Q: A bulky isoleucine near the end of a helix marks the site on this target, a putative toxin-antitoxin system antitoxin component of the TIGR02293 family, from Rhodospirillales.

The target sequence, possibly one domain of the protein, is: MQDVWSEALRHLGGPTAAGPGGVAEAVRRGLPHDAVDRLERDGFTAAELDRLVLPARTYRHRRQRDEALTPAESERALRVAMIAALAEDTFGTAEKAHRWLRRPLARFDGRTPLDMLDTEIGGRAVEDLLHAIGHGLLA

The binder starts as this nanobody, numbered sequentially like the target: QVQLQESGGGLVQPGGSLRLSCAASGSISSFTLVGWYRQPPGKQREWVATINSKGYTNYADSVKGRFAISRDNAKNTVYLQMNDLKPEDTAVYYCNALSVDEDSWGQGTQVTVSS

Predicted starting complex, target first:
């Protein structure tokens, strides 16, 4: 669990980071735009990433000009990657994780866990639920 | 989808106790999280307690120390022992069982704490 943020960061093409300070610094510098392609290869659709990370037109611009993601875009990409990694650890496979992420839950008023990631508070709620399922920490 | 049936609700005086049961129509050992929620009159459903597949429990602050959740996988049943009940605990209590593919809810059992 402690390595989930660092693993997500590395998965998105960011630097190796030690602890929360290193992850925050990487976000401040901006992730490579390739982070979005990596999420797409993980199985997130262009429509999902347009909603959760950055608009598709903006991504095309960043790619064409070889520009890094902004800190805000980087934080959103990292949140998606971190939650996906935590879900995979919790349910045992990426396939189960991605199925669960798209399952409407009554506790989220019929929203999916993936839908909740459009805000920082929603992302925290999904993270807390995954911890309750897998590790028995706070729900 | 597993069917869940709550029982054990009723009318009780403040300071009293009740034990709720949630019987499942199938195995609960495959559910990753099982729990109790409640809906007070005129309010949204709120979380009360959960127990995961490893037996780790977690509770809402308002019920810590008064309520205890447990599960009996052999009987496919989840329990909520409620002690030192208060009028604020008045609600319909729902059992929930969550897995990768399932988010199952019972019909609810009424708990009324009133003098």

How do they meet?

A: All structures and outcomes here come from computational prediction rather than measurement. The binder's CDR1 rests on target Ala132 and Ile133, while CDR2 reaches the target's C-terminal tail. CDR3 extends from target Phe91 to Ala106, and framework residues meet target Ala106 and Arg107.

Q: The first trial changes the binder's leucine 33 to lysine, tyrosine 56 to arginine and aspartate 101 to threonine. What happens?

A: The variant is predicted to bind far worse, with no reliable pose. Originally, Leu33 in CDR1 touches target Ala132 and Ile133, Tyr56 in CDR2 meets target Gly136 and Leu137, and Asp101 in CDR3 forms a salt bridge with target Arg99. No single mutation can be blamed.

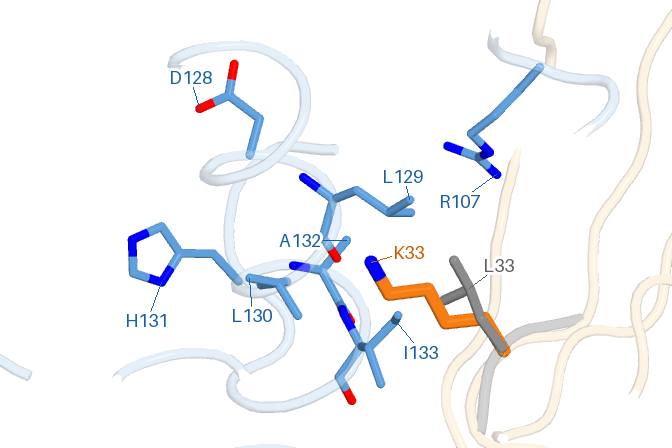
Leucine 33 to lysine is overlaid on the earlier pose near target Ala132 and Ile133, with the old side chain gray, the new one orange and target residues blue. The close-ups each come from a single predicted structure, whose polar contacts are dashed; the text follows the consensus of the predictions, so the two can differ.

Q: What about asparagine 58 to aspartate, in CDR2?

A: This is predicted to be helpful. Position 58 gives up its contact with target Leu138, but binder Asn52 gains a hydrogen bond to the backbone of target His135, and binder Lys54 settles against target Leu137. The benefit may come from this reseating of the loop. The variant becomes the template, the best design so far, on which further mutations are made.

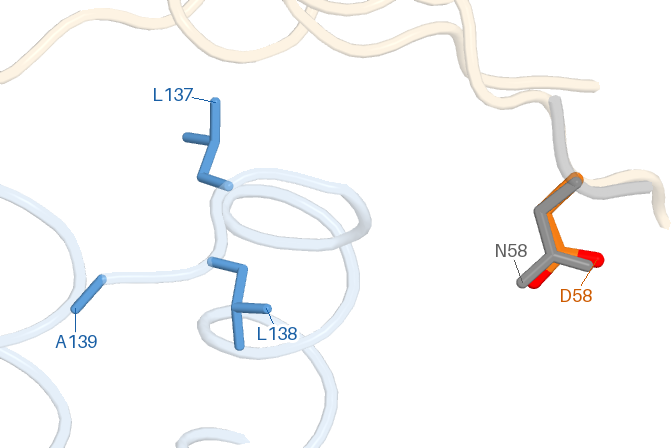
Asparagine 58 to aspartate appears beside target Leu137, Leu138 and Ala139.

Q: And leucine 33 to isoleucine, aspartate 101 to proline and glutamate 102 to serine?

A: That combination underperforms badly in silico and cannot be placed with confidence. Proline removes the charge that pairs with target Arg99, and isoleucine reshapes the surface facing target Ile133, so either could contribute. Binder Glu102 only grazes target Arg103.

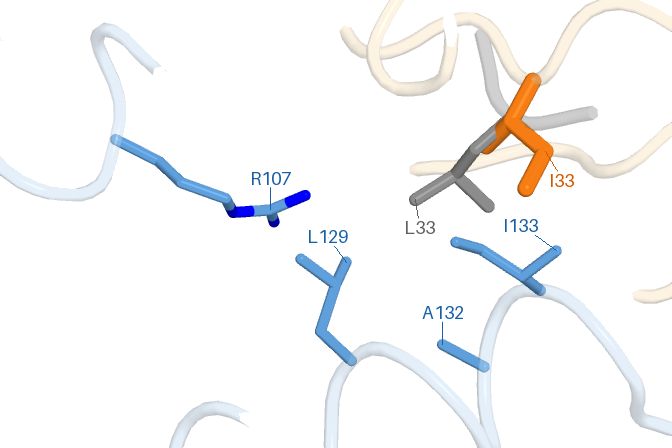
Leucine 33 to isoleucine is laid onto the earlier pose near target Ala132 and Ile133.

Q: Within CDR3, how do leucine 98 to tryptophan, aspartate 101 to glutamate and aspartate 103 to alanine fare?

A: They are expected to reduce affinity sharply, and the pose becomes uncertain. In the template, Leu98 touches target Leu129, while Asp103 contacts target Leu105 and hydrogen-bonds to the backbone of target Ala106. Tryptophan may be too bulky, and alanine has no polar side chain to offer.

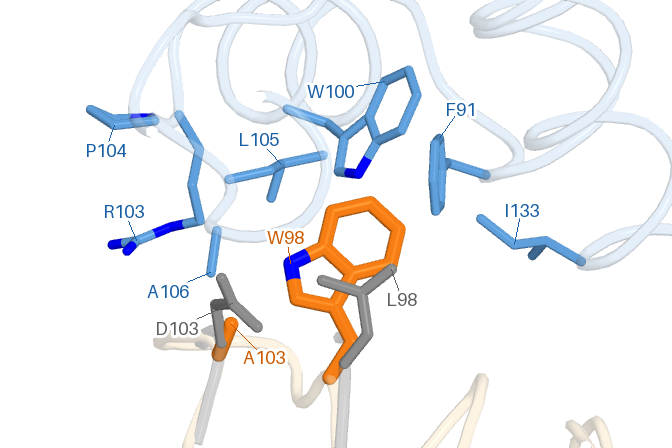
Leucine 98 to tryptophan and aspartate 103 to alanine are overlaid on the earlier pose near target Trp100, Leu105 and Ala106.

Q: What comes of lysine 54 to arginine, aspartate 58 to threonine and leucine 98 to glutamate?

A: This design is predicted to bind far better, and all three mutations enter the template. Arg54 lies against target Gly136 as well as Leu137, perhaps because its flat guanidinium offers more surface than lysine. Thr58 brushes target Ala132, and Glu98 trades leucine's packing on target Leu129 for a faint touch on Leu105.

Framework Tyr37 now rests on target Ala106 and Arg107, and its hydrogen bond moves to that arginine's backbone. Meanwhile, binder Tyr56 leaves target Gly136, and binder Asp103 leaves target Leu105. The credit belongs to the set as a whole.

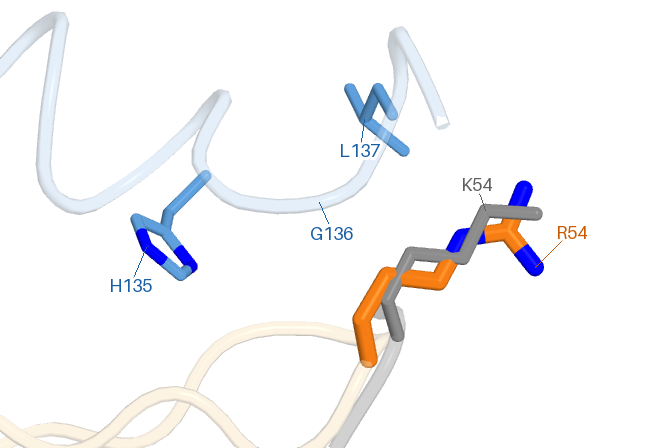
Lysine 54 to arginine is shown with target His135, Gly136 and Leu137.

Q: What does aspartate 101 to asparagine do alone?

A: It is predicted to be harmful. The salt bridge with target Arg99 becomes a hydrogen bond, and an added backbone hydrogen bond with target Arg103 does not compensate. Since the side chains are similar in size, the negative charge probably matters.

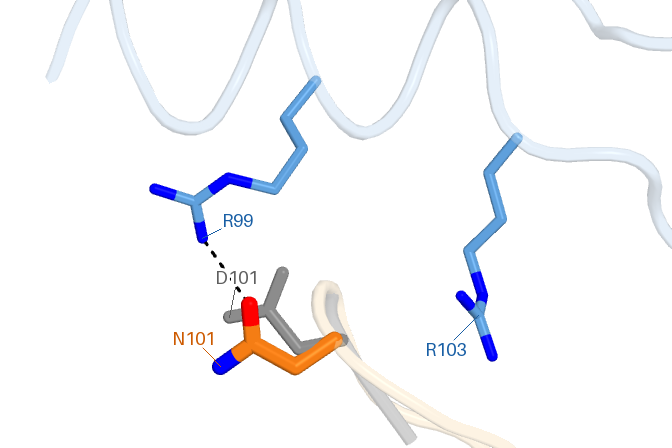
Aspartate 101 to asparagine appears with target Arg99 and Arg103.

Q: And tyrosine 56 to threonine?

A: A large drop in affinity is expected. The template's tyrosine lies against target Ala132 and His135, whereas threonine makes no lasting contact. Binder Asn52 also loses its hydrogen bond to the backbone of target His135, suggesting that the ring helps hold this region in place.

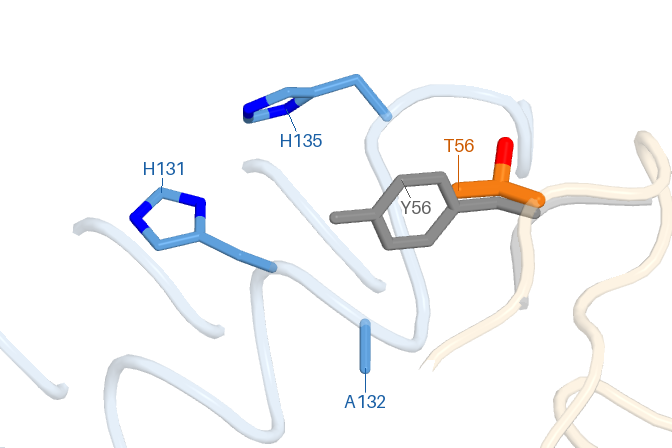
Tyrosine 56 to threonine is shown beside target His131, Ala132 and His135.

Q: How about threonine 50 to proline, tyrosine 56 to phenylalanine and glutamate 98 to glycine?

A: Predicted binding is much worse, and no dependable pose emerges. Thr50 and Glu98 only skim target Arg107 and Leu105, respectively, so their contacts explain little. Proline and glycine might disturb the loops, though the lost tyrosine hydroxyl could also matter.

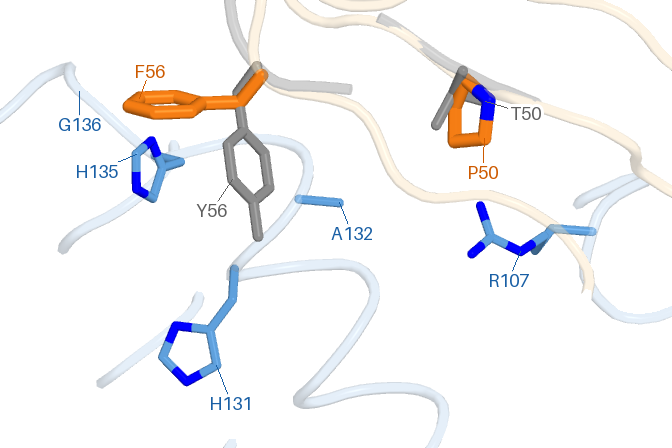
Tyrosine 56 to phenylalanine and threonine 50 to proline are overlaid on the earlier pose near target Arg107, Ala132 and His135.

Q: What follows from valine 34 to phenylalanine, asparagine 52 to phenylalanine and tyrosine 56 to arginine?

A: The variant greatly underperforms in silico, with its placement unresolved. Val34 has no steady target contact, but Asn52 hydrogen-bonds to the backbone of target Ala132, Ile133 and His135. A phenylalanine side chain cannot do that, which is one plausible cause.

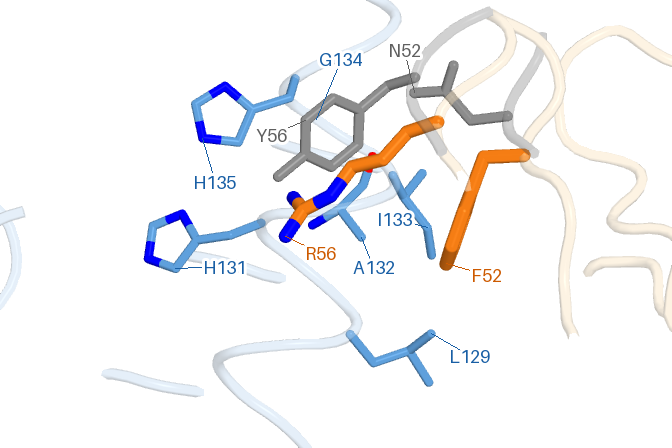
Asparagine 52 to phenylalanine and tyrosine 56 to arginine appear near target Ala132, Ile133 and His135.

Q: What about leucine 33 to valine, aspartate 101 to glutamate and glutamate 102 to aspartate?

A: Together they are predicted to be very harmful, leaving no trustworthy pose. Each keeps its chemical class but changes length, so reach may matter where Leu33 meets target Ile133 or Asp101 meets target Arg99.

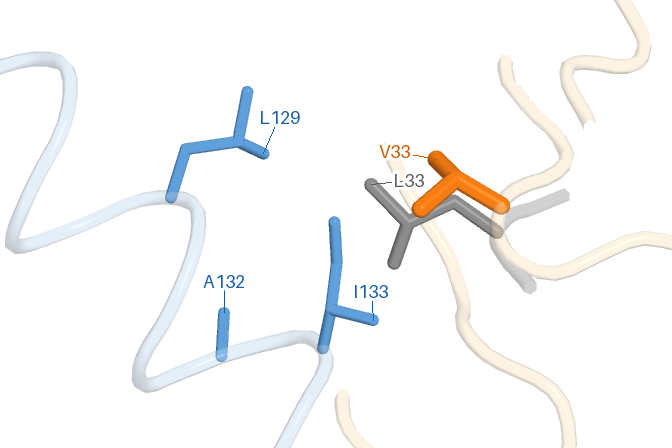
Leucine 33 to valine is shown with target Leu129, Ala132 and Ile133.

Q: And tyrosine 56 to lysine, serine 99 to threonine and glutamate 102 to isoleucine?

A: These are expected to reduce affinity greatly, and the new contacts are uncertain. Binder Ser99 and Glu102 scarcely reach target Arg103. Losing the ring against target Ala132 and His135 is a likelier cause, consistent with the threonine result at position 56.

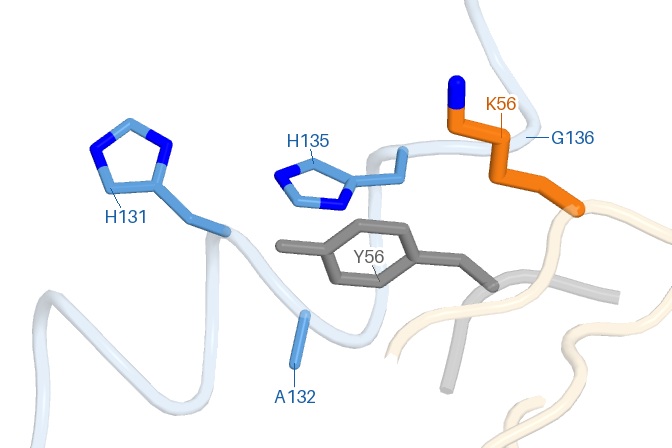
Tyrosine 56 to lysine appears beside target Ala132, His135 and Gly136.

Q: How does asparagine 52 to valine fare?

A: It is predicted to bind far worse and has no convincing pose. Valine is close in size, but its side chain cannot hydrogen-bond to the target backbone, which likely explains the loss.

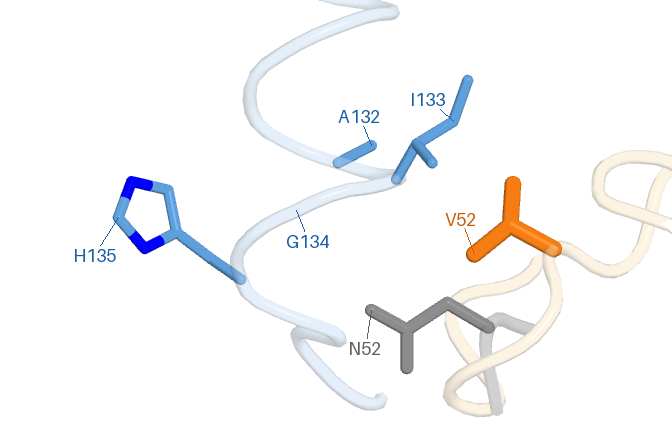
Asparagine 52 to valine is shown with target Ala132 through His135.

Q: And asparagine 52 to aspartate?

A: This too is predicted to be strongly harmful, with no reliable placement. Aspartate keeps the shape but replaces the amide's hydrogen-bond donor with a negative charge. The target helix ends here, and backbone carbonyls at a helix's C-terminal end generally favor donors, so the amide is probably what counts.

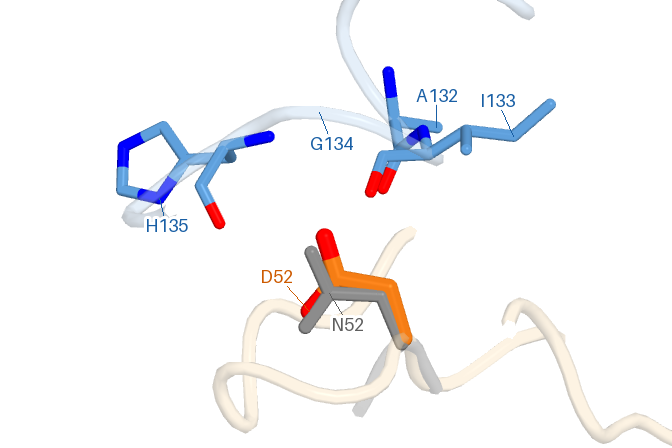
Asparagine 52 to aspartate is laid onto the earlier pose beside target Ala132 through His135.

Q: What does leucine 33 to tryptophan do?

A: It underperforms the template by a wide margin in silico. Leucine sits against target Ile133, and the much larger indole may not fit, although the pose is too uncertain to confirm a clash.

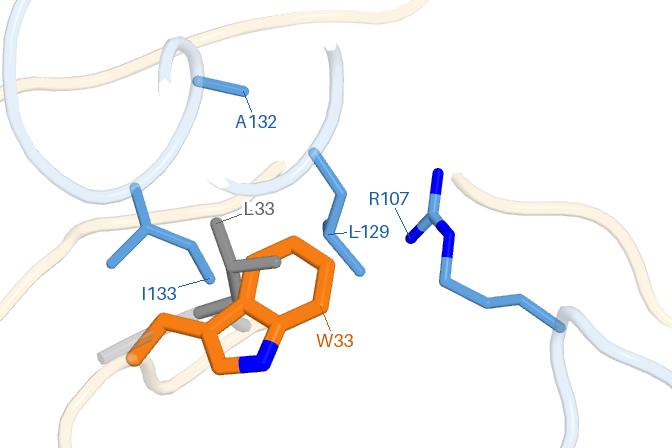
Leucine 33 to tryptophan appears near target Arg107, Leu129 and Ile133.

Q: What about valine 100 to glutamine, in CDR3?

A: Affinity is expected to fall steeply, and no clear pose results. Valine nestles against target Phe91, Lys96 and Arg99. The aromatic ring and the hydrocarbon stems of the basic residues plausibly form a greasy niche that suits a longer, polar side chain poorly.

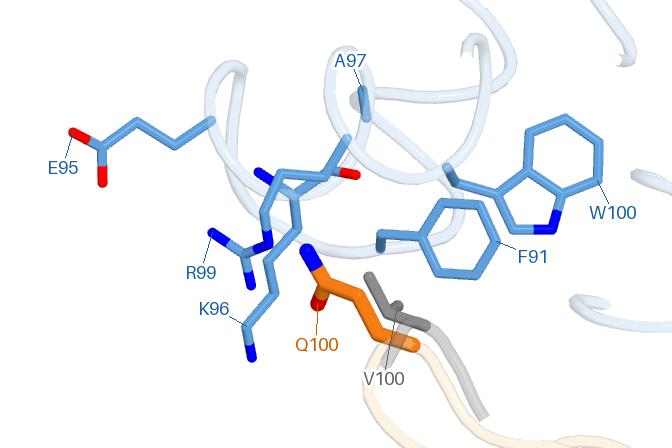
Valine 100 to glutamine is shown among target Phe91, Lys96, Arg99 and Trp100.

Q: And leucine 33 to proline, serine 99 to threonine and aspartate 103 to asparagine?

A: The variant is predicted to bind much worse, without a credible pose. In the template, Ser99 and Asp103 only brush target Arg103. Proline could distort CDR1 and spoil the packing on target Ile133, but this trial does not isolate it.

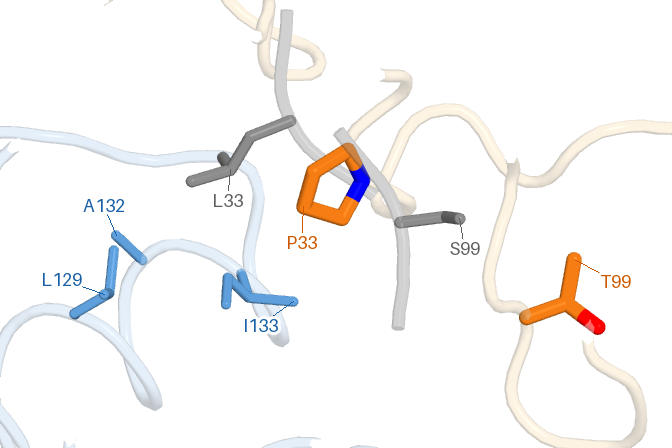
Leucine 33 to proline and serine 99 to threonine appear with target Leu129, Ala132 and Ile133.

Q: Which design comes out best overall?

A: The template from the fifth trial, which far outperforms the start in silico and has a confidently predicted interface. Relative to the start, it carries lysine 54 to arginine, asparagine 58 to threonine and leucine 98 to glutamate.

Its sequence is: QVQLQESGGGLVQPGGSLRLSCAASGSISSFTLVGWYRQPPGKQREWVATINSRGYTTYADSVKGRFAISRDNAKNTVYLQMNDLKPEDTAVYYCNAESVDEDSWGQGTQVTVSS

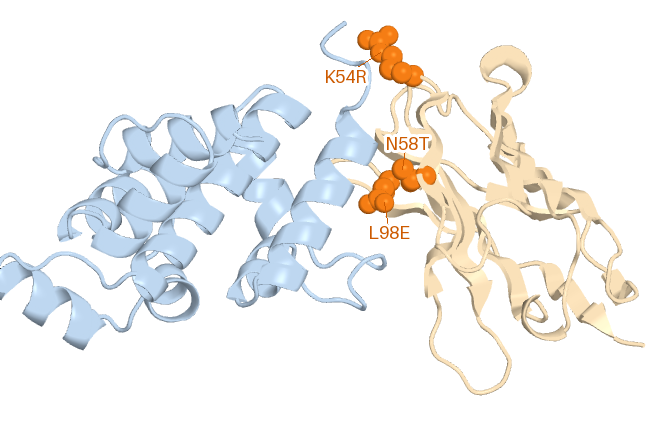
The whole final complex shows the target in pale blue and the binder in pale orange, with side chains that differ from the start as orange spheres.

Q: What does this target want from a binder?

A: Around the end of the target helix, the predictions favor an amide at binder position 52 for backbone hydrogen bonds, tyrosine at 56 against target Ala132 and His135, and a medium-sized aliphatic residue at 33, which joins Thr32 on target Ile133. In CDR3, they favor a small hydrophobic residue at 100 beside target Phe91, and aspartate at 101 opposite target Arg99.

Binder Arg54, Thr58 and Glu98 are favored as a group. Framework Tyr37, Trp47 and Trp105 supply an aromatic surface for target Ala106 and Arg107, though no trial tests them.

The predictions argue against losing the hydrogen-bond donor at 52, the ring at 56 or the charge at 101, and against adding bulk at 33 or a longer, polar side chain at 100.